# Designing a minibinder against a peptidase S24-like protein

The binder covers a varied surface on a peptidase S24-like protein from Eubacteriales: an exposed strand edge, neighbouring loops, and helices bearing aromatic and positively charged side chains. It has 68 residues, forming three helices and a short strand that pairs with the target's. All structures and effects on binding here are a model's predictions, plausible but unmeasured.

Target: MDKAKIREIQEKGHYYSVPKGISMKPMLQSRENVVDIVPFDGLLKKYDVALYYRETTNQYVLHRILEVKQDCYYFYGDNCWQREIVPHEAVVGVASQFFHKGAWIPVTDKKYLCYVHLWCDFLPLRRLLFRIRDKIKRIIYKHRMRNTD

Starting binder: GDDDDEEERFRKFAGYDDGVKLYGGMSLEEVLAAAKKDRAALSENQKFMLKVDDKFFSFFQIYFFNNF

Folding the sequences together gives this model.
């Protein structure tokens, strides 16, 4: 897909990425945490956080793999309830570590892995809670925009 | 139309942007400074909505990530 970006990451050895929004909360805070993206060989695994190109919005996205299929990955943001189906070839790099409060936390960190399993293994409940939260956020938005018009 | 504009304003207000900024050839310190500048440019309403999301996650943030 984006072979130029893949080659660039391979040549530089890594890229830094910073989320613009909230889609990887609670792991990553918007415009704060830095994620170290590295090259990979072969098939990525469930729970990997990976960088891919989303053609529908023409942007790079950093989300988590929750299912590995023969020809695609099923991606979810940690703060998202909807699945995205992404071809294997759209993935350009994988997270190796993230910078949090002055220290790098590798994706092999045991406390991090505990979070990953707790957060990701109860998707139906997470989906329900997130749908309720989105309704609440829309109410908050409408109330505040009424006060600013 | 106007409904599309209002939905886009809501999404921007609530922080619904799945994208990332990519930094090649920059030091960690430079990237952190760029991110801080971007964060400082957020409106008061955007900052408020980010704090709303933080309160929703506070239990998991404290337990696993200690102060996000």

Each step alters the current lead, the best design so far. Substituted residues belong to the binder, and the partners they contact belong to the target.

Step 1. Binder F10 rests against target K137, R138 and Y141, and F48 against I140 and R144. Which way does predicted affinity move with F10Y+F48V? Result: Upward, and both are kept. Y10 retains its partners and hydrogen-bonds to D134, while V48 loses I140. The added hydroxyl may help, though neither substitution is tested alone.

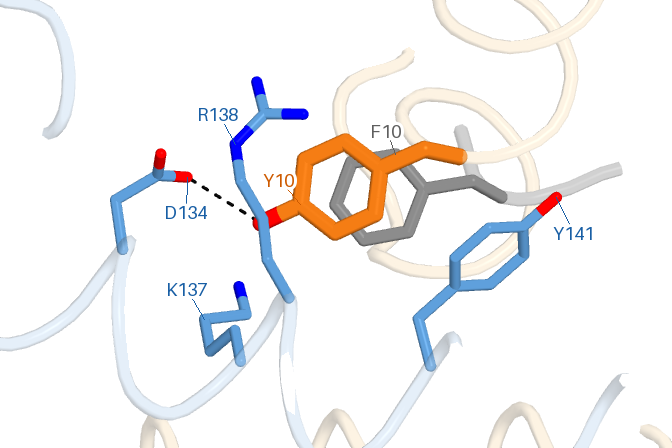
F10Y beside target D134, K137, R138 and Y141, with the old side chain gray, the new one orange and target residues blue. Only one of the repeated predictions is pictured each time, with dashes for its possible hydrogen bonds; the discussion ignores those that don't recur across predictions.

Step 2. Binder L32 touches target V34 and F99, while E44 grazes R144. Should we expect tighter or looser binding after L32K+E44Q? Result: Neither, really; the current lead stays. K32 keeps only F99, and Q44 has no lasting partner. Lysine's hydrocarbon stem may partly stand in for leucine.

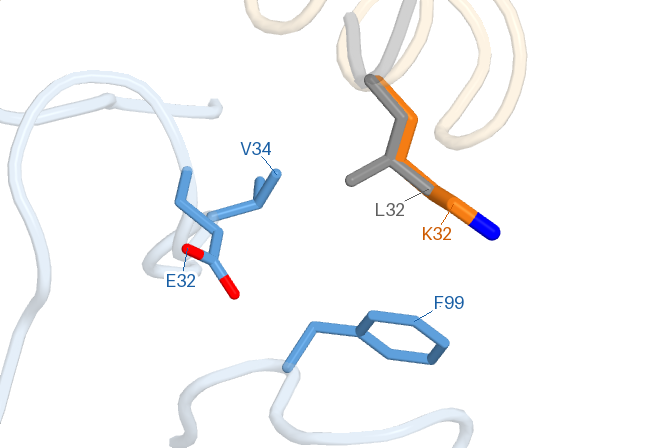
L32K with target E32, V34 and F99.

Step 3. On the binder's strand, V20 nestles among target S17, V18, P19, Y60 and L62; in helix 3, F60 meets P26, Y115, L118 and W119. Is modelled binding worse or better with V20N+F60W? Result: About unchanged, so neither is kept. W60 holds the same partners, and N20's hydrogen bond to S17 may offset lost nonpolar contact.

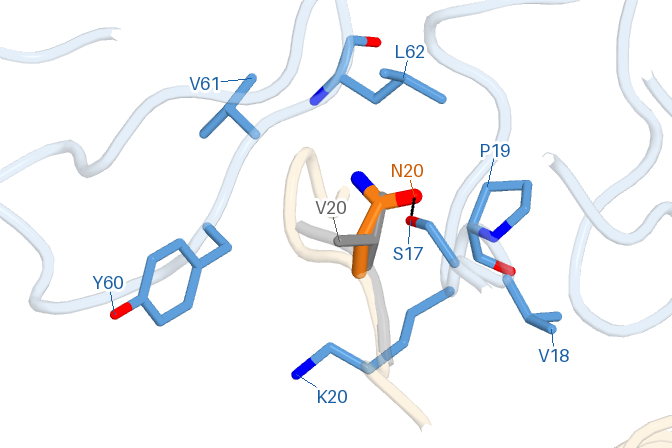
V20N among target S17, V18, P19, Y60 and L62.

Step 4. Binder loop residue D17 forms a salt bridge with target K20 and hydrogen bonds with G21 and Q59; F56 lies against L129, F130 and R133. Is D17E+F56Y predicted to favour binding or disfavour it? Result: It disfavours it and is dropped. E17 loses those bonds, and Y56 keeps only R133. Glutamate may be too long for this loop, and a hydroxyl may suit the nonpolar patch poorly.

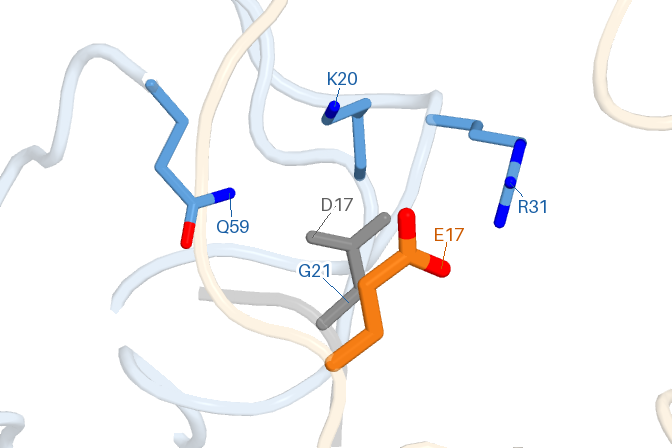
D17E near target K20, G21 and Q59.

Step 5. In binder helix 1, E7 pairs with target R138, and F13 touches Y141, R144 and M145. Where does computed affinity go with E7D+F13Y? Result: It stays roughly put, as does the current lead. D7 preserves the salt bridge, and Y13 trades R144 for a hydrogen bond to D149, apparently an even exchange.

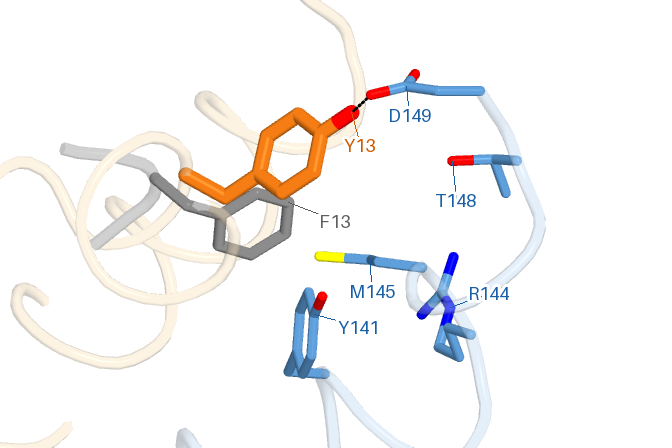
F13Y with target Y141, R144, M145 and D149.

Step 6. Binder F60 sits against target P26, Y115, L118 and W119, while N67 brushes K111. Is predicted binding tighter or looser after F60L+N67S? Result: Tighter, and both join the current lead. L60 keeps all but L118, S67 skims K101, and binder F56 now reaches W119. A smaller side chain may let that neighbouring ring settle, though serine's share is unknown.

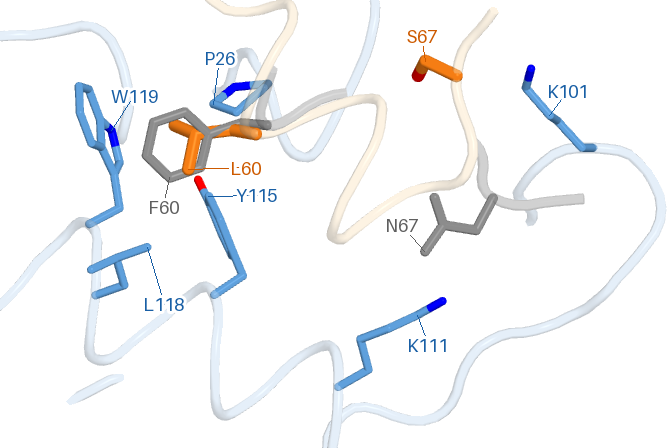
F60L+N67S with target P26, K101, K111, Y115, L118 and W119.

Step 7. Binder D38 touches target R31; D53 touches K25 and forms salt bridges with R133 and K137. Does the model find binding worse or better with D38E+D53W? Result: Far worse, and the pair is discarded. E38 gains a salt bridge to R31, but W53 merely leans on K137. Putting a bulky, uncharged ring among these positive charges is the likely cost.

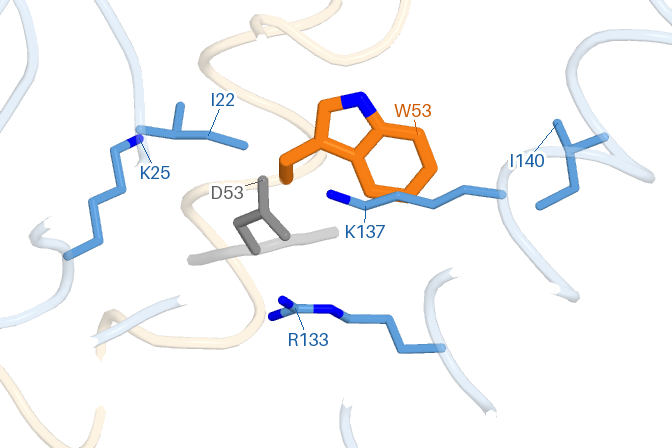
D53W among target K25, R133 and K137.

Step 8. Binder A35 scarcely reaches target V18, R31 and E32, whereas F57 fits against K25, P26, N79 and W119. Does A35E+F57E favour or disfavour predicted binding? Result: It strongly disfavours it; neither is kept. E35 contacts V18 and pairs with R31, but E57 only grazes P26. Losing the ring's broad contact probably outweighs the new salt bridge.

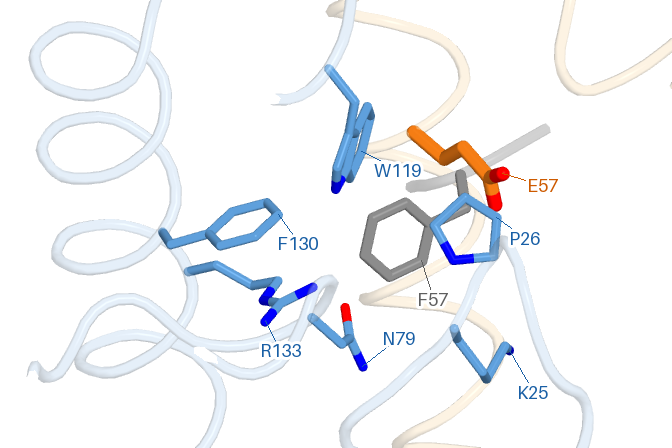
F57E with target K25, P26, N79 and W119.

Step 9. Binder L22 lies across target Y15, S17, L51 and Y60, and F56 across W119, L129, F130 and R133. In which direction does modelled affinity move with L22T+F56V? Result: Downward, so the current lead stands. T22 hydrogen-bonds to K5 but loses L51 and Y60; V56 retains only R133. Both seem too short to reach their hydrophobic partners.

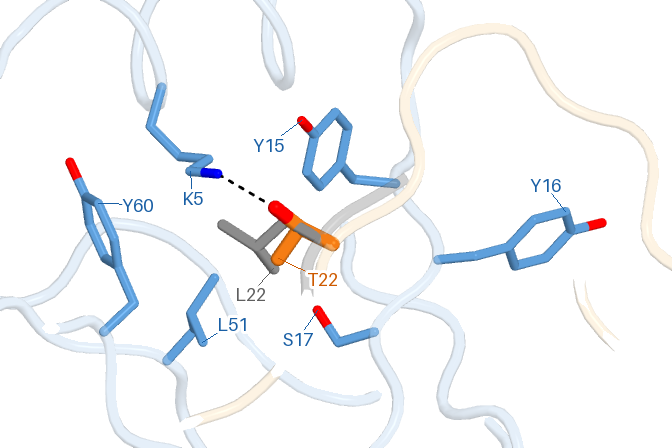
L22T near target K5, Y15, S17, L51 and Y60.

Step 10. Binder Y23 touches target V18 and bonds backbone to backbone with target Y16; F56 again covers W119, L129, F130 and R133. Is tighter or looser binding expected after Y23R+F56L? Result: Looser, and both are dropped. R23 keeps the backbone bond but shifts its side chain from V18 to target Y16, while L56 loses W119 and L129. Hydrophobicity alone may not replace a ring's reach.

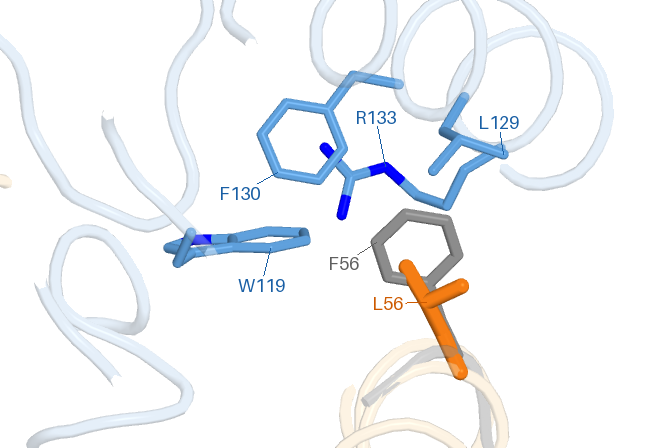
F56L with target W119, L129, F130 and R133.

Step 11. Binder F56 has those same partners, and F65, in the tail, sits among target P26, M27, F98, Y112 and Y115, its backbone bonded to H100. Is computed binding worse or better with F56M+F65V? Result: Much worse; the current lead remains. M56 keeps just R133, and V65 only skims H100 and K101. Vacating the aromatic pocket plausibly compounds the loss at position 56.

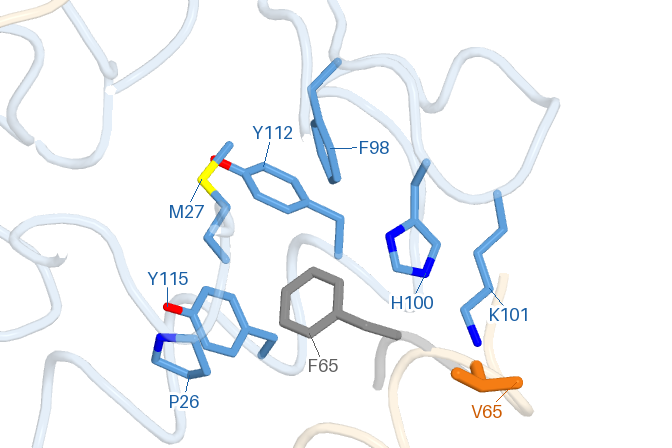
F65V amid target P26, M27, F98, H100, Y112 and Y115.

Step 12. Binder F13 contacts target Y141, R144 and M145, while K21 lies against K20 and bonds to V18's backbone. Does the prediction favour F13D+K21E or disfavour it? Result: It favours it, and both are carried forward. D13 hydrogen-bonds to Y141, E21 adds a salt bridge to K20, and binder D38 gains one to R31. Turning like charges into opposite ones probably helps, although either substitution could contribute.

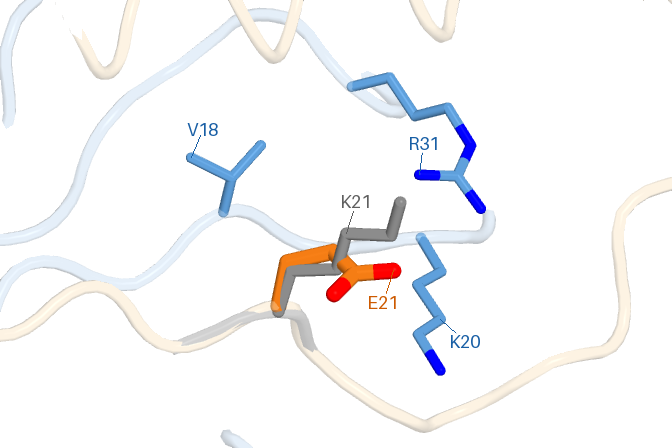
K21E beside target V18, K20 and R31.

Step 13. Binder D38 now pairs with target R31, and L50 touches S30. Which way does predicted affinity shift with D38S+L50F? Result: Hardly at all, and neither is adopted. S38 still touches R31 without the salt bridge, while F50 adds I22. The loss and gain may cancel.

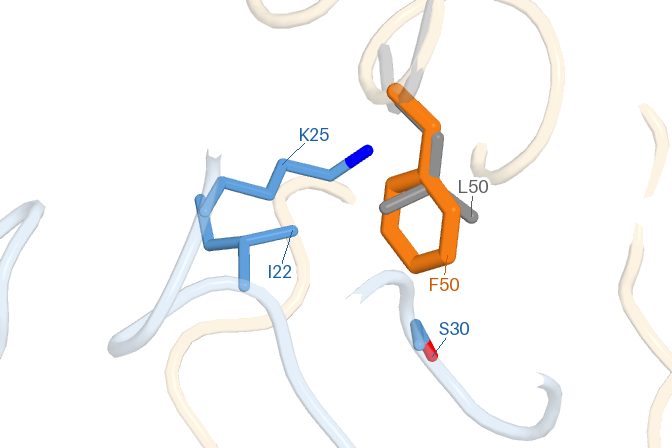
L50F with target I22, K25 and S30.

Step 14. Binder Q61 touches target P26 and hydrogen-bonds to Q29; S67 has no regular partner. Is modelled binding tighter or looser after Q61R+S67N? Result: Neither, really, so the current lead holds. R61 largely disengages, while N67's backbone bonds to K111, perhaps compensating.

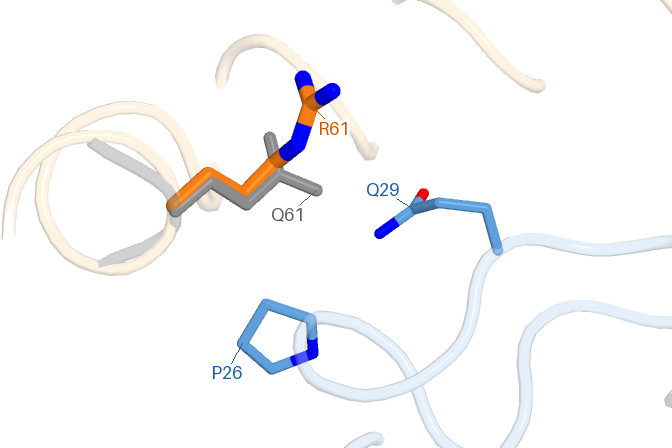
Q61R near target P26 and Q29.

Step 15. Binder F57 meets target K25, P26, N79, W119 and F130, and S67 remains free. Should binding be expected to worsen or improve with F57Y+S67R? Result: Neither, it seems; the pair is set aside. Y57 loses F130 but hydrogen-bonds to N79, and R67 finds no stable partner. Retaining the ring appears to preserve most of the fit.

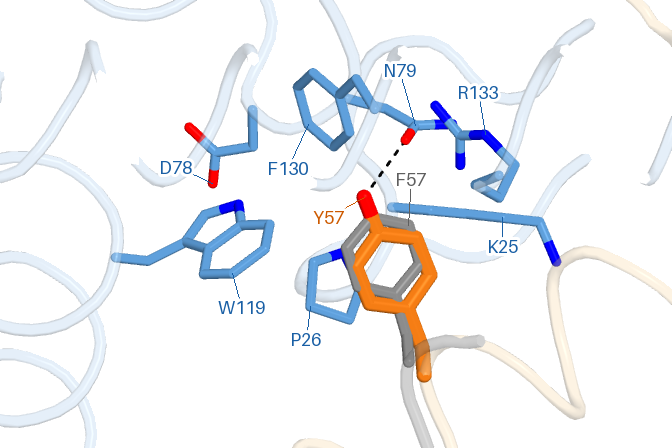
F57Y among target K25, P26, N79, W119 and F130.

Step 16. Binder E21 pairs with target K20, and V31 rests against target Y16 and V34. Does E21Y+V31Y favour computed binding or disfavour it? Result: It disfavours it and is dropped. Y21 touches V18 and K20 without a salt bridge, Y31 loses V34, and binder Y23 loses its backbone bond to target Y16. Lost charge pairing and bulk disturbing the strand could both matter.

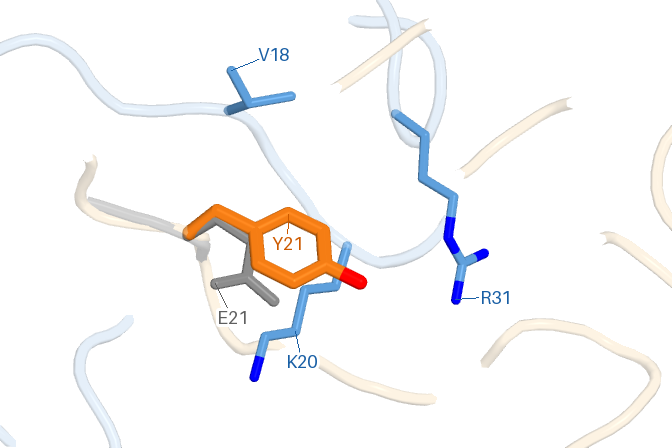
E21Y beside target V18, K20 and R31.

The best design overall carries F10Y+F13D+K21E+F48V+F60L+N67S. It is predicted to bind far better than the start, with a confidently modelled interface.

Final binder: GDDDDEEERYRKDAGYDDGVELYGGMSLEEVLAAAKKDRAALSENQKVMLKVDDKFFSFLQIYFFNSF

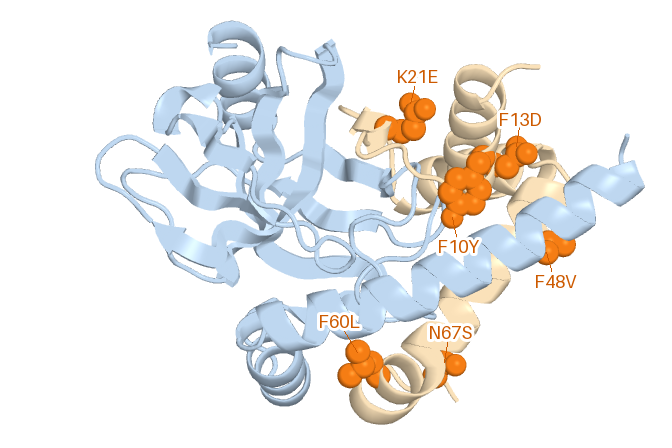
The final complex, with the target pale blue, the binder pale orange and side chains that differ from the start as orange spheres.

What, then, does this target want? Since substitutions come in pairs, the lessons for single positions are inferences. The predictions favour a binder strand at positions 20–23 paired with the target's backbone, with leucine at 22 reaching target L51 and Y60. They also favour acids facing basic residues: binder D17 and E21 by target K20, and D53 between R133 and K137. Binder D18 and D54 form further salt bridges, though their importance is untested.

Along helix 3 and the tail, the predictions favour phenylalanine at binder positions 56 and 65 and an aromatic ring at 57, while leucine suffices at 60. Positions 13, 32, 61 and 67 appear more forgiving. They argue against shrinking the aromatic anchors, adding a hydroxyl at 56 or a charge at 57, and replacing the acids at 21 and 53 with bulky rings.